Scientist: How does an antibody grip a surface crowded with charges that water already solvates well? This site on a DsrE family protein from Halobacteriales is mostly helical and acidic, with arginines and hydrophobic side chains mixed in.

The target sequence is: MQVVFHHARREEAEHVLANVENLLGDDTVAVEDVAVVANADGVRTLTARSEHAIRVRTLREDDGVRFAACRNSLRSRDIEASALADGVETVPAGVGELARLQDDGYGYVKD

The starting antibody Fv is: VH: DVQLQESGPSLVKPSQTLSLTCSVTGDSRFSKHWSWIRKFPGNRLEYMGYVYNDESLYYNPSLKSRISITRDTSKNQYYLDLNSVTTEDTATYYCANRAPRYWGQGTLVTVSA VL: DIVLTQSPATLSVTPGNSVSLSCRASQSVRNILHWYQQKSHESPRLLIKYASIRASGIPSRFRGRGRGTRFRLSINSVETEDFGMYFCQQSHSRLRTFGGGTKLEIK

Folding the sequences together gives this model.
């Protein structure tokens, strides 16, 4: 099973990350891949100065979770790609990546 | 599922370079974190470093001047080089994925004259 | 470096009894603390991640608790297959560190 979490609302960061962790700990689901795609204010959760930066890094490194930030959302907020936490990817548009992943068979989970 | 296997010499002389290979099978495109860990006599484990997505490297500061971790994506192999070894580098060396969810079986390397 | 101190170093237990293993961190690691088992002649196996989440296929008799600097691994009704080494490991820092281990052995 492949799952993508959409993270658009900064205030839902704790909930999104907890749901990723819960999915990874759910023995009833055979998870092969997990991605988090952030757009809008959700991109702020993926910056190096985010209060969630350590948790993002750990999920990426220890559990293989992919994090991607929408470049359009970064640009509109004057956030440079270099301000993202290490290992966070960028995509041209967050919704484009969400569409692509769902076309590849990812289940979609909103924040 | 991912399978990991270490290979390389079991005996290395002091001052030489210890070189190990991690061969990976069954890897998914989303398993991107590859690390080396060693276990000393007496069961002490030490995290040596990692390569992530061919772009990010991290080395244990205690090893930083001596360690190199590299990848060959065409062969699905990861490499450890540890320079200027001493007898204190005698350990069982493991490669690992998802730091460290999946471990290789380990290979004992003895550093001795 | 974040130092993880495990105690006791050795636990002798009769199968069927329950045990608790301790791991203490030199500074807070939040919940980013994992437990591994290494049986004789085997590679380490992940038991518990993020202090309290059992890894896939781990029996419910294994239970992790803790946050911050103090963590415990409980094994209810120890089985003969449980004997071996147990390590805690933190990922709060980029430099991951391991505890010194607790050896679980038959009494």
């Amino acid at each position: 099973m492949q799952v993508v979490f959409h993270h658009a609302r900064r205030e839902e960061a704790e909930h999104v990350l907890a749901n990723v962790e819960n999915l990874l700990g759910d023995d009833t689901v055979a998870v092969e891949d997990v991605a988090v795609v952030a757009n809008a204010d959700g991109v702020r959760t993926l910056t190096a100065r985010s209060e969630h930066a350590i948790r993002v890094r750990t999920l990426r490194e220890d559990d293989g979770v992919r994090f991607a930030a929408c470049r359009n959302s970064l640009r509109s907020r004057d956030i440079e790609a270099s301000a993202l936490a290490d290992g966070v990817e960028t995509v041209p548009a967050g919704v484009g990546e969400l569409a692509r992943l769902q076309d590849d068979g990812y289940g979609y989970v909103k924040d | 599922d991912v399978q990991l296997q270490e290979s390389g010499p079991s005996l290395v002389k002091p001052s030489q370079t210890l070189s190990l290979t991690c061969s990976v099978t069954g890897d998914s495109r989303f398993s991107k974190h590859w690390s080396w860990i060693r276990k000393f006599p007496g069961n002490r484990l030490e995290y040596m470093g990692y390569v992530y997505n061919d772009e990010s490297l991290y080395y244990n500061p205690s090893l930083k001047s001596r360690i190199s971790i590299t990848r060959d994506t065409s062969k699905n192999q990861y490499y450890l080089d540890l320079n200027s070894v001493t007898t204190e580098d005698t350990a069982t060396y493991y490669c690992a994925n998802r730091a460290p969810r999946y471990w290789g079986q380990g290979t004992l390397v003895t550093v001795s004259a | 470096d974040i130092v993880l101190t495990q105690s006791p170093a050795t636990l002798s237990v009769t199968p069927g009894n329950s045990v608790s293993l301790s791991c203490r961190a030199s500074q807070s690691v939040r919940n980013i603390l994992h437990w591994y088992q290494q049986k004789s002649h085997e590679s380490p196996r992940l038991l518990i991640k993020y202090a309290s989440i059992r890894a896939s296929g781990i029996p419910s008799r294994f239970r992790g608790r803790g946050r911050g600097t103090r963590f415990r691994l409980s094994i209810n009704s120890v089985e003969t297959e449980d004997f071996g080494m147990y390590f805690c490991q933190q990922s709060h820092s980029r430099l991951r560190t391991f505890g010194g281990g607790t050896k679980l052995e038959i009494k």

Colleague: All structures and binding effects here are model predictions, so experiments might show something different. Numbering runs sequentially along each chain, without an antibody scheme. Each variant is built on the parent, the best design so far. The starting design has no reliable bound pose.

Scientist: What does VH H33->E / VL S56->I do, in CDR-H1 and CDR-L2?

Colleague: It scores below the parent. It adds an acid to one loop and a hydrophobic branch to the other, but neither design docks convincingly enough to show which matters.

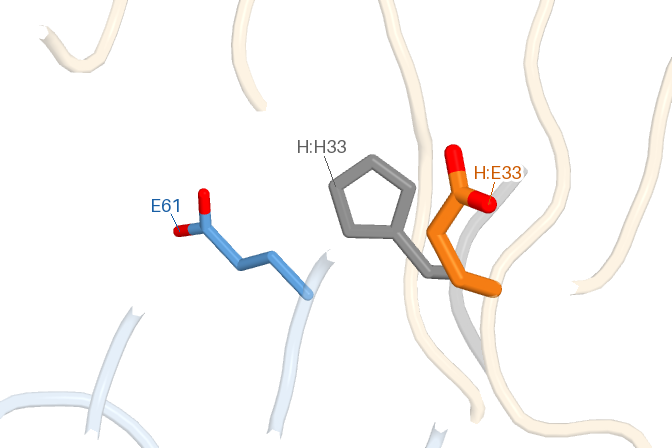
VH H33->E is shown near target E61, with the old side chain gray, the new one orange and the target blue. Each close-up shows one of several predicted models, with close polar atoms joined by dashes; the text follows the consensus of the predictions, so the two can differ.

Scientist: And VL R96->K, in CDR-L3?

Colleague: That is a poorer predicted binder. Lysine keeps the charge but gives up arginine's broad hydrogen-bonding group. Without a dependable pose, the cause stays open.

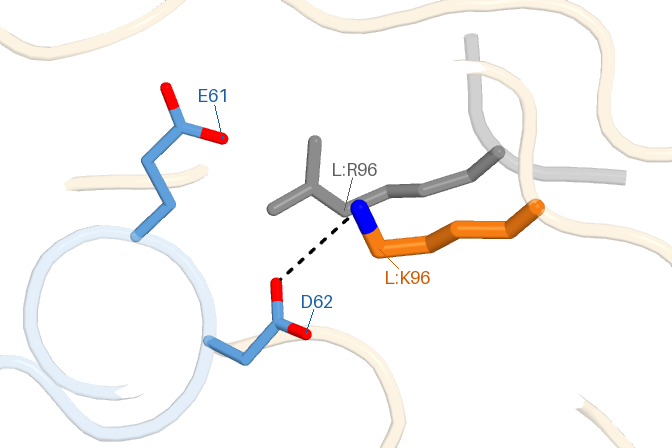
VL R96->K appears with target E61 and D62.

Scientist: How about VH A99->F, in CDR-H3?

Colleague: It underperforms in silico. A methyl side chain becomes a bulky aromatic one, and the antibody's placement remains too uncertain to interpret.

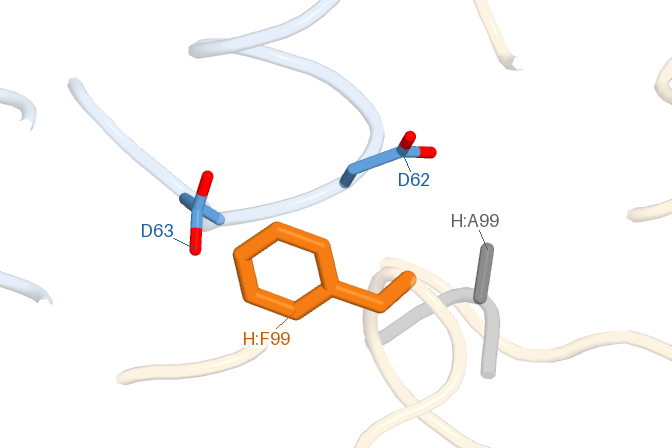
VH A99->F appears with target D62 and D63, the old binder overlaid on the new pose.

Scientist: What comes of VH Y50->L / VL R96->L?

Colleague: The pair ranks below the parent. Leucines remove an aromatic hydrogen-bond donor from CDR-H2 and a positive charge from CDR-L3. Either might be useful against acids, though no trustworthy contacts show it here.

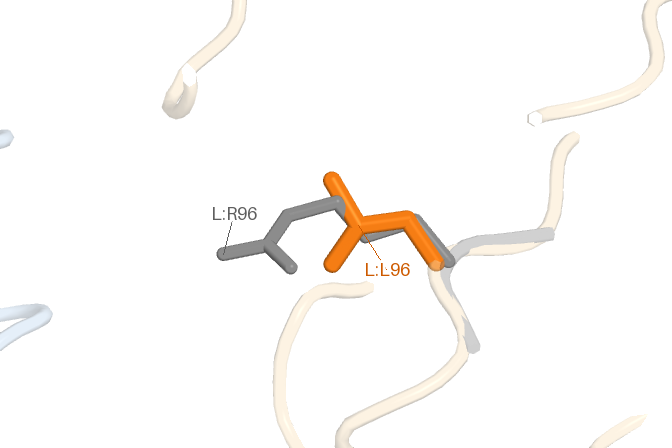
VL R96->L is shown with the old binder overlaid on the new pose and no target residue within drawing range.

Scientist: And VL R94->Y, also in CDR-L3?

Colleague: It is a poorer predicted binder, so the starting design remains the parent. Losing a positive charge may hurt against this acidic surface, but the pose is still unresolved.

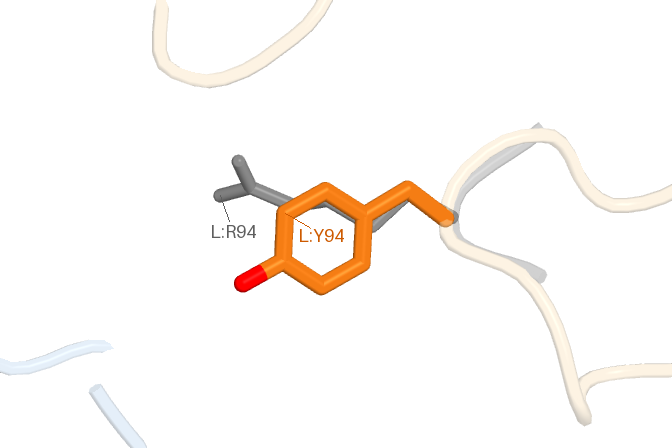
VL R94->Y is shown with the old binder superposed on the new pose and no target residue near enough to draw.

Scientist: What about VH F30->R, in CDR-H1?

Colleague: It outperforms the parent in silico and replaces it. A credible pose now emerges, in which the arginine hydrogen-bonds to the backbone of target V31 and D63 and lies against target E32 and D33. A flexible, positive side chain plausibly suits this acidic patch better than a rigid ring.

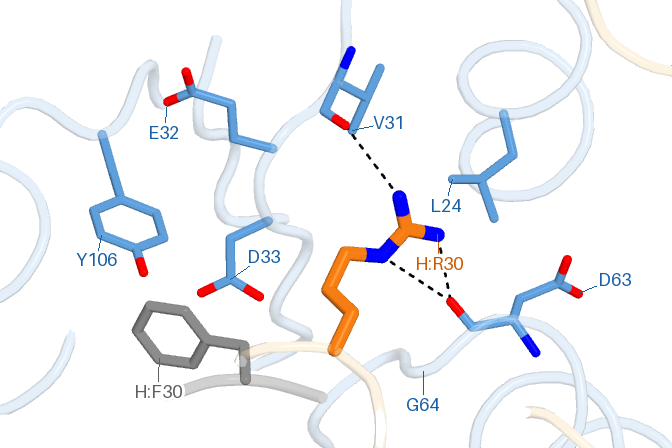
VH F30->R appears among target residues including V31, E32, D33 and D63.

Scientist: How does VL I32->L fare, in CDR-L1?

Colleague: It scores below the new parent. Isoleucine rests against target T58, whereas with leucine the pose becomes uncertain. Only the branching differs, so shape seems to matter, at least in this background.

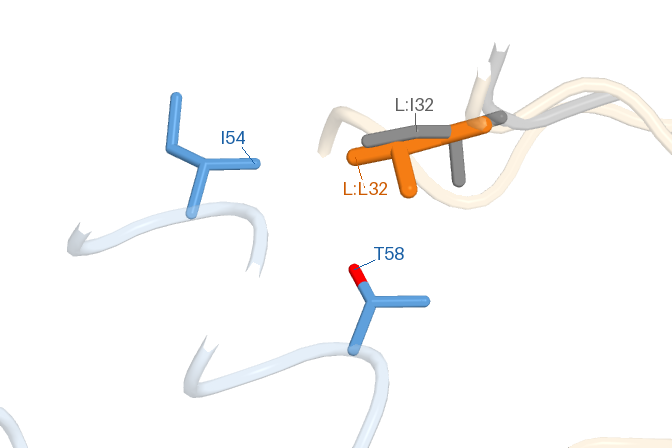
VL I32->L is shown beside target I54 and T58.

Scientist: What happens with VH Y52->L / VH A99->G / VL H92->Y?

Colleague: This is a better predicted binder, and all three carry forward. In CDR-H2, VH L52 keeps the tyrosine's contact with target E61 but loses its packing and hydrogen bond with target R60. VH G99 only grazes target D62, where alanine packs. In CDR-L3, VL Y92, like histidine, lies against target I54 and hydrogen-bonds through its backbone to target R57.

Meanwhile, VL I32 gains contact with target I54 and R55, and VH R30 loses its bond to target V31. A closer fit along the helix may outweigh the losses, but no single mutation can take the credit.

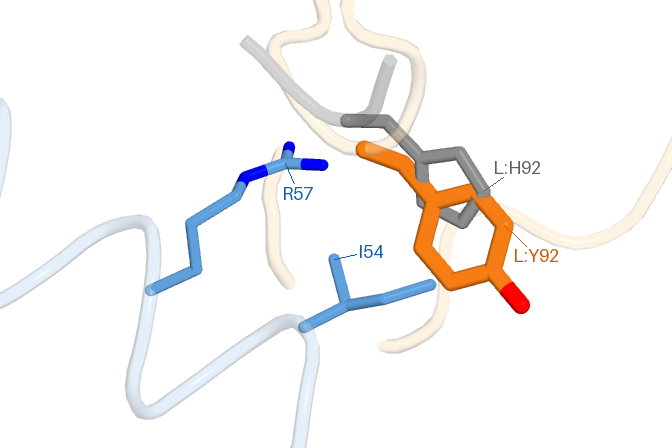
VL H92->Y appears with target I54 and R57.

Scientist: And VH H33->S?

Colleague: It underperforms in silico. Histidine leans on target E61, while serine bonds to that residue's backbone and touches target D62. However, VH R98 loses its hold on target D62, and VH R101 its salt bridge to target D63. Those CDR-H3 losses may cost more than the new contacts return.

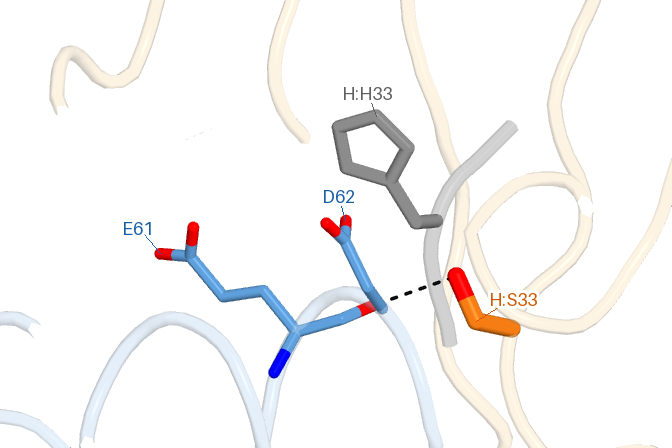
VH H33->S is shown beside target E61 and D62.

Scientist: What does VH R30->M give?

Colleague: It scores above the parent and is kept. Arginine by now packs only against target E32, whereas methionine lies along target V31, E32, D33 and V34. VH R29, K32 and Y50 also gain hydrogen bonds, although VH R98 lets go of target D62. This suggests that position 30 can use a long, flexible side chain without needing a charge.

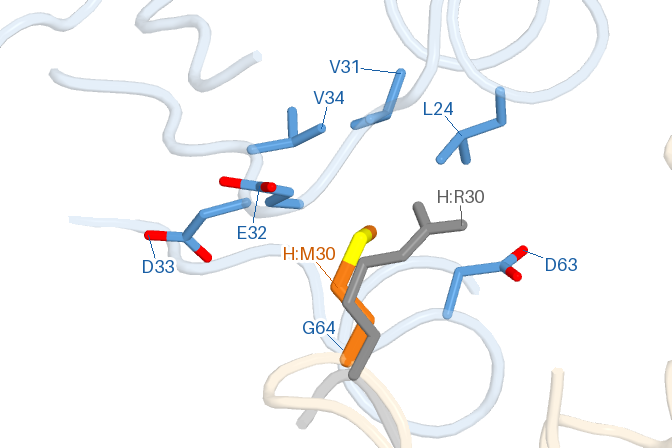
VH R30->M appears among target residues including V31, E32, D33 and V34.

Scientist: How about VH R29->T / VH R98->E / VL I32->V?

Colleague: That is a much poorer predicted binder, with no reliable pose. In the parent, VH R29 forms salt bridges with target E32 and D33, VH R98 pairs with target D63, and VL I32 covers target I54, R55 and T58. Removing both arginines and putting an acid near acids probably hurts, though the smaller valine could contribute too.

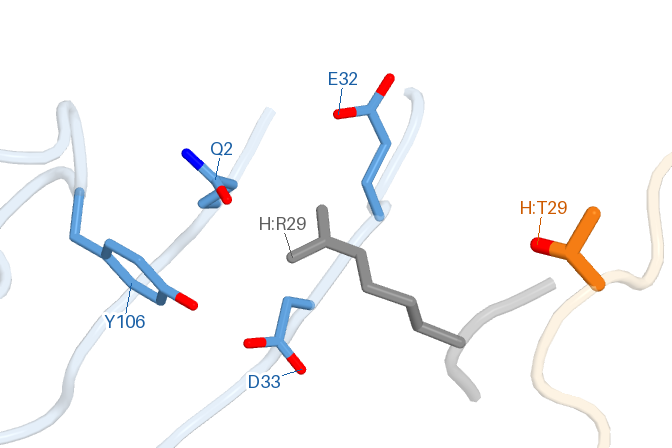
VH R29->T appears with target Q2, E32, D33 and Y106, the variant overlaid on the earlier design's pose.

Scientist: And VH H33->W / VL R54->Y / VL Y92->Q?

Colleague: It falls far below the parent and no longer docks convincingly. Tryptophan may crowd target E61 and D62, where VH H33 sits, and glutamine removes the ring that meets target I54. VL R54, in CDR-L2, only brushes target G25 in the parent, but the effects cannot be separated.

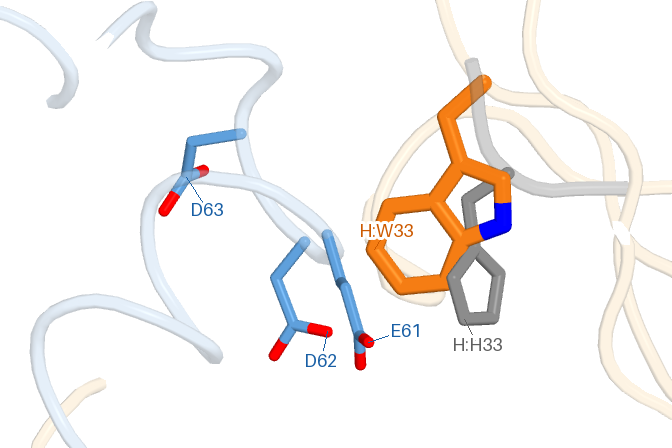
VH H33->W is shown with target E61, D62 and D63.

Scientist: What comes of VH H33->S / VH R98->G?

Colleague: The pair outperforms in silico and becomes the parent. Glycine gives up the salt bridge to target D63. Serine replaces histidine's packing with a hydrogen bond to target D62 and a backbone-to-backbone bond with target E61. Its neighbours join in, VH S31 bonding to the backbone of target D62 and VH K32 to that of target E61.

Smaller side chains may let CDR-H1 settle against the target's main chain. Since the same serine underperforms alone in an earlier parent, its value appears to depend on its surroundings.

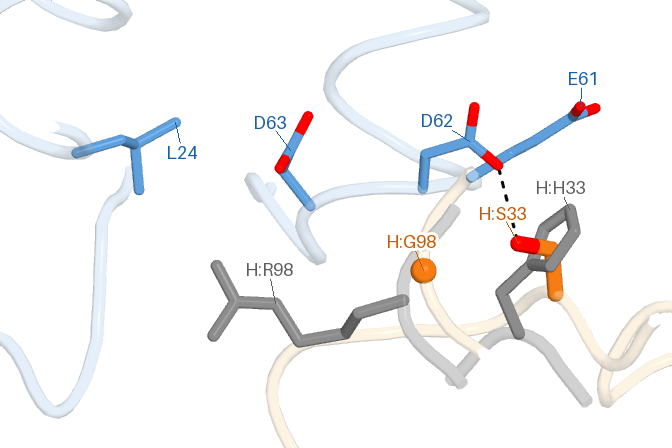
VH H33->S / VH R98->G appears with target L24, E61, D62 and D63.

Scientist: How does VL S91->T do, in CDR-L3?

Colleague: It scores below the parent. Serine skims target R57, T58 and D62, and threonine loses the faint touch on D62. The added methyl may fit awkwardly, but other contacts are gained, so the explanation is unclear.

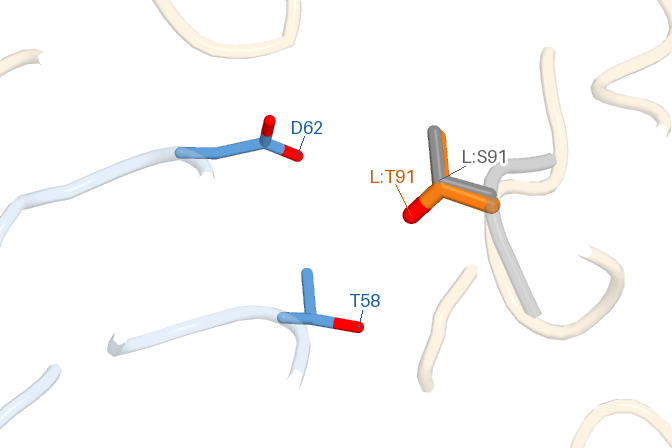
VL S91->T is shown beside target T58 and D62.

Scientist: What about VH M30->R / VL R30->D / VL I32->L?

Colleague: It is a better predicted binder and takes over as parent. VH R30 makes only glancing contacts, losing methionine's packing against target D63 and backbone bond with target G64. In CDR-L1, VL D30 gives up a hydrogen bond to the backbone of target E51 and sits loosely by target E51 and R55. VL L32 covers target I54, R55 and T58, as isoleucine does.

Elsewhere, VH Y50 gains a hydrogen bond to target E61, and framework residue VL K49 moves its salt bridge from target D63 to D62. Aspartate might complement target R55, but these contacts do not clearly explain the gain.

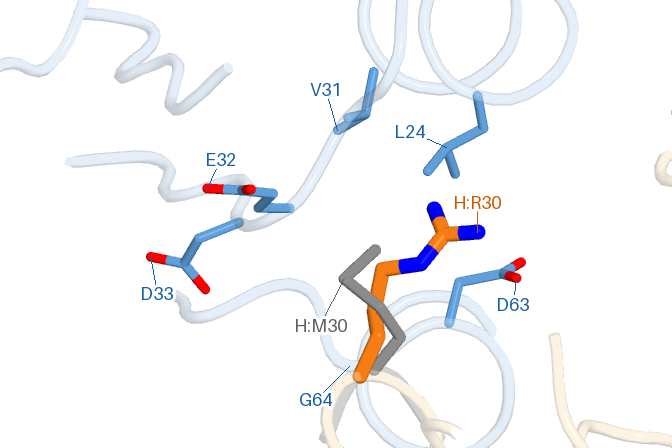
VH M30->R appears among target residues including L24, V31, E32, D63 and G64.

Scientist: And VL L32->F?

Colleague: It underperforms by a wide margin in silico. Phenylalanine meets the same target residues, I54, R55 and T58, yet VH S31 and K32 lose their bonds to the target backbone. The larger ring may nudge the antibody enough to disturb the other chain's fit.

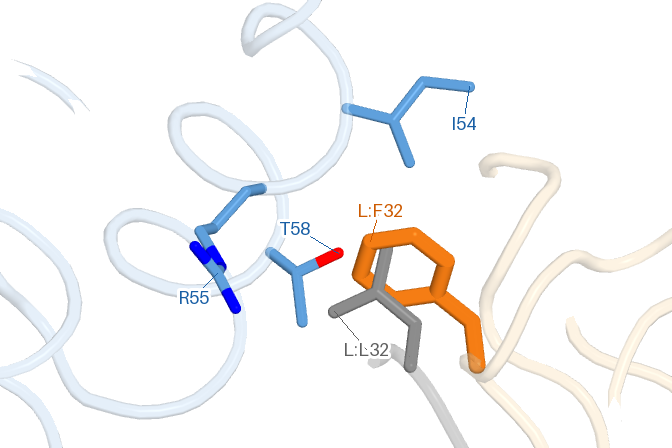
VL L32->F is shown with target I54, R55 and T58.

Scientist: What happens with VH R101->K / VL Y50->D?

Colleague: It scores far below the parent, and the pose shifts. VH R101 forms a salt bridge with target D63, while VL Y50, in CDR-L2, hydrogen-bonds to that same acid and nestles against target E21, T58 and L59. Neither replacement keeps a stable contact. Aspartate is probably repelled here, and lysine may not reproduce arginine's geometry, though their shares are unknown.

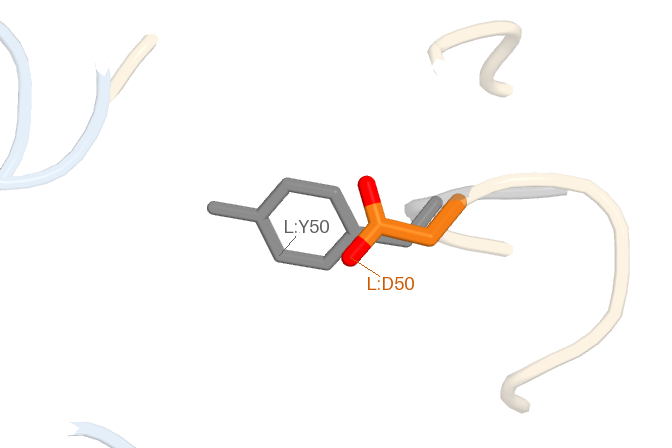
VL Y50->D is shown with the old binder overlaid on the new pose and no target residue within drawing range.

Scientist: How about VL L32->I / VL Y92->F?

Colleague: It scores about level with the parent, which stays. VL I32 retains the contacts with target I54, R55 and T58. VL F92 still lies against target I54 and bonds through its backbone to target R57, suggesting that the tyrosine hydroxyl matters little.

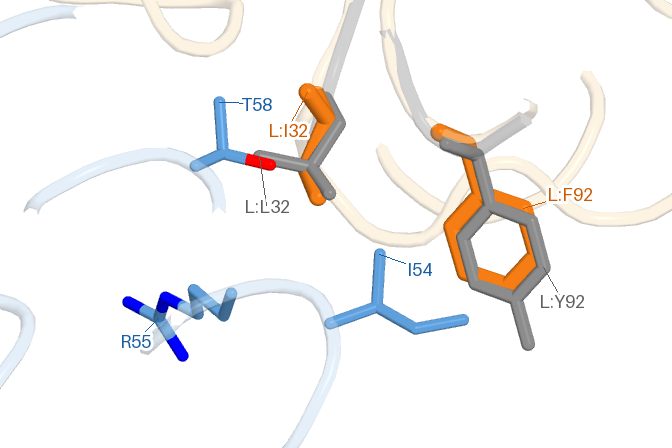
VL L32->I / VL Y92->F appears with target I54, R55 and T58.

Scientist: Which design is best overall?

Colleague: The current parent, a far better predicted binder than the start, with a confidently modelled interface. It carries VH F30->R / H33->S / Y52->L / R98->G / A99->G and VL R30->D / I32->L / H92->Y.

Its sequence is: VH: DVQLQESGPSLVKPSQTLSLTCSVTGDSRRSKSWSWIRKFPGNRLEYMGYVLNDESLYYNPSLKSRISITRDTSKNQYYLDLNSVTTEDTATYYCANGGPRYWGQGTLVTVSA VL: DIVLTQSPATLSVTPGNSVSLSCRASQSVDNLLHWYQQKSHESPRLLIKYASIRASGIPSRFRGRGRGTRFRLSINSVETEDFGMYFCQQSYSRLRTFGGGTKLEIK

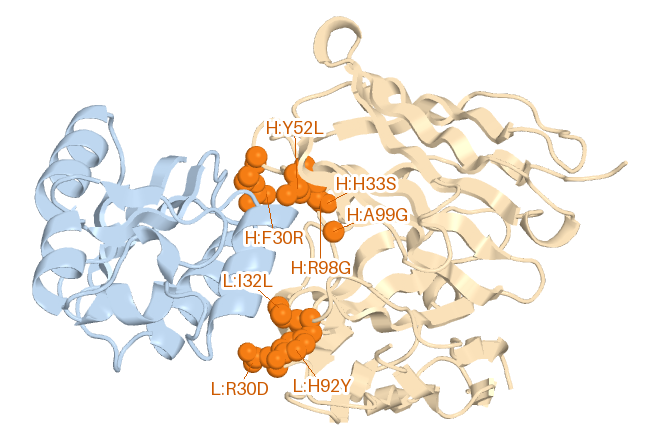
The whole final complex shows the target in pale blue and the binder in pale orange, with side chains that differ from the start as orange spheres.

Scientist: So what does this target want from a binder?

Colleague: The predictions favor positive charges and hydrogen-bond donors around target E61, D62 and D63. VH R101 and VL K49, R94 and R96 supply salt bridges, Y50 of each chain supplies a hydroxyl, and VH residues 31 to 33 bond to the target backbone. Small residues at VH 33 and 98 are favored together, while VH 30 suits a flexible arginine or methionine.

Along target I54 to T58, they favor moderate hydrophobic bulk: leucine or isoleucine at VL 32, depending on background, and an aromatic ring at VL 92. They disfavor phenylalanine at VL 32, threonine at VL 91 and replacing the CDR-L3 arginines. Large rings at VH 33 or 99, and acids at VH 33, VH 98 or VL 50, also look best avoided, although most of that evidence comes from combined mutations.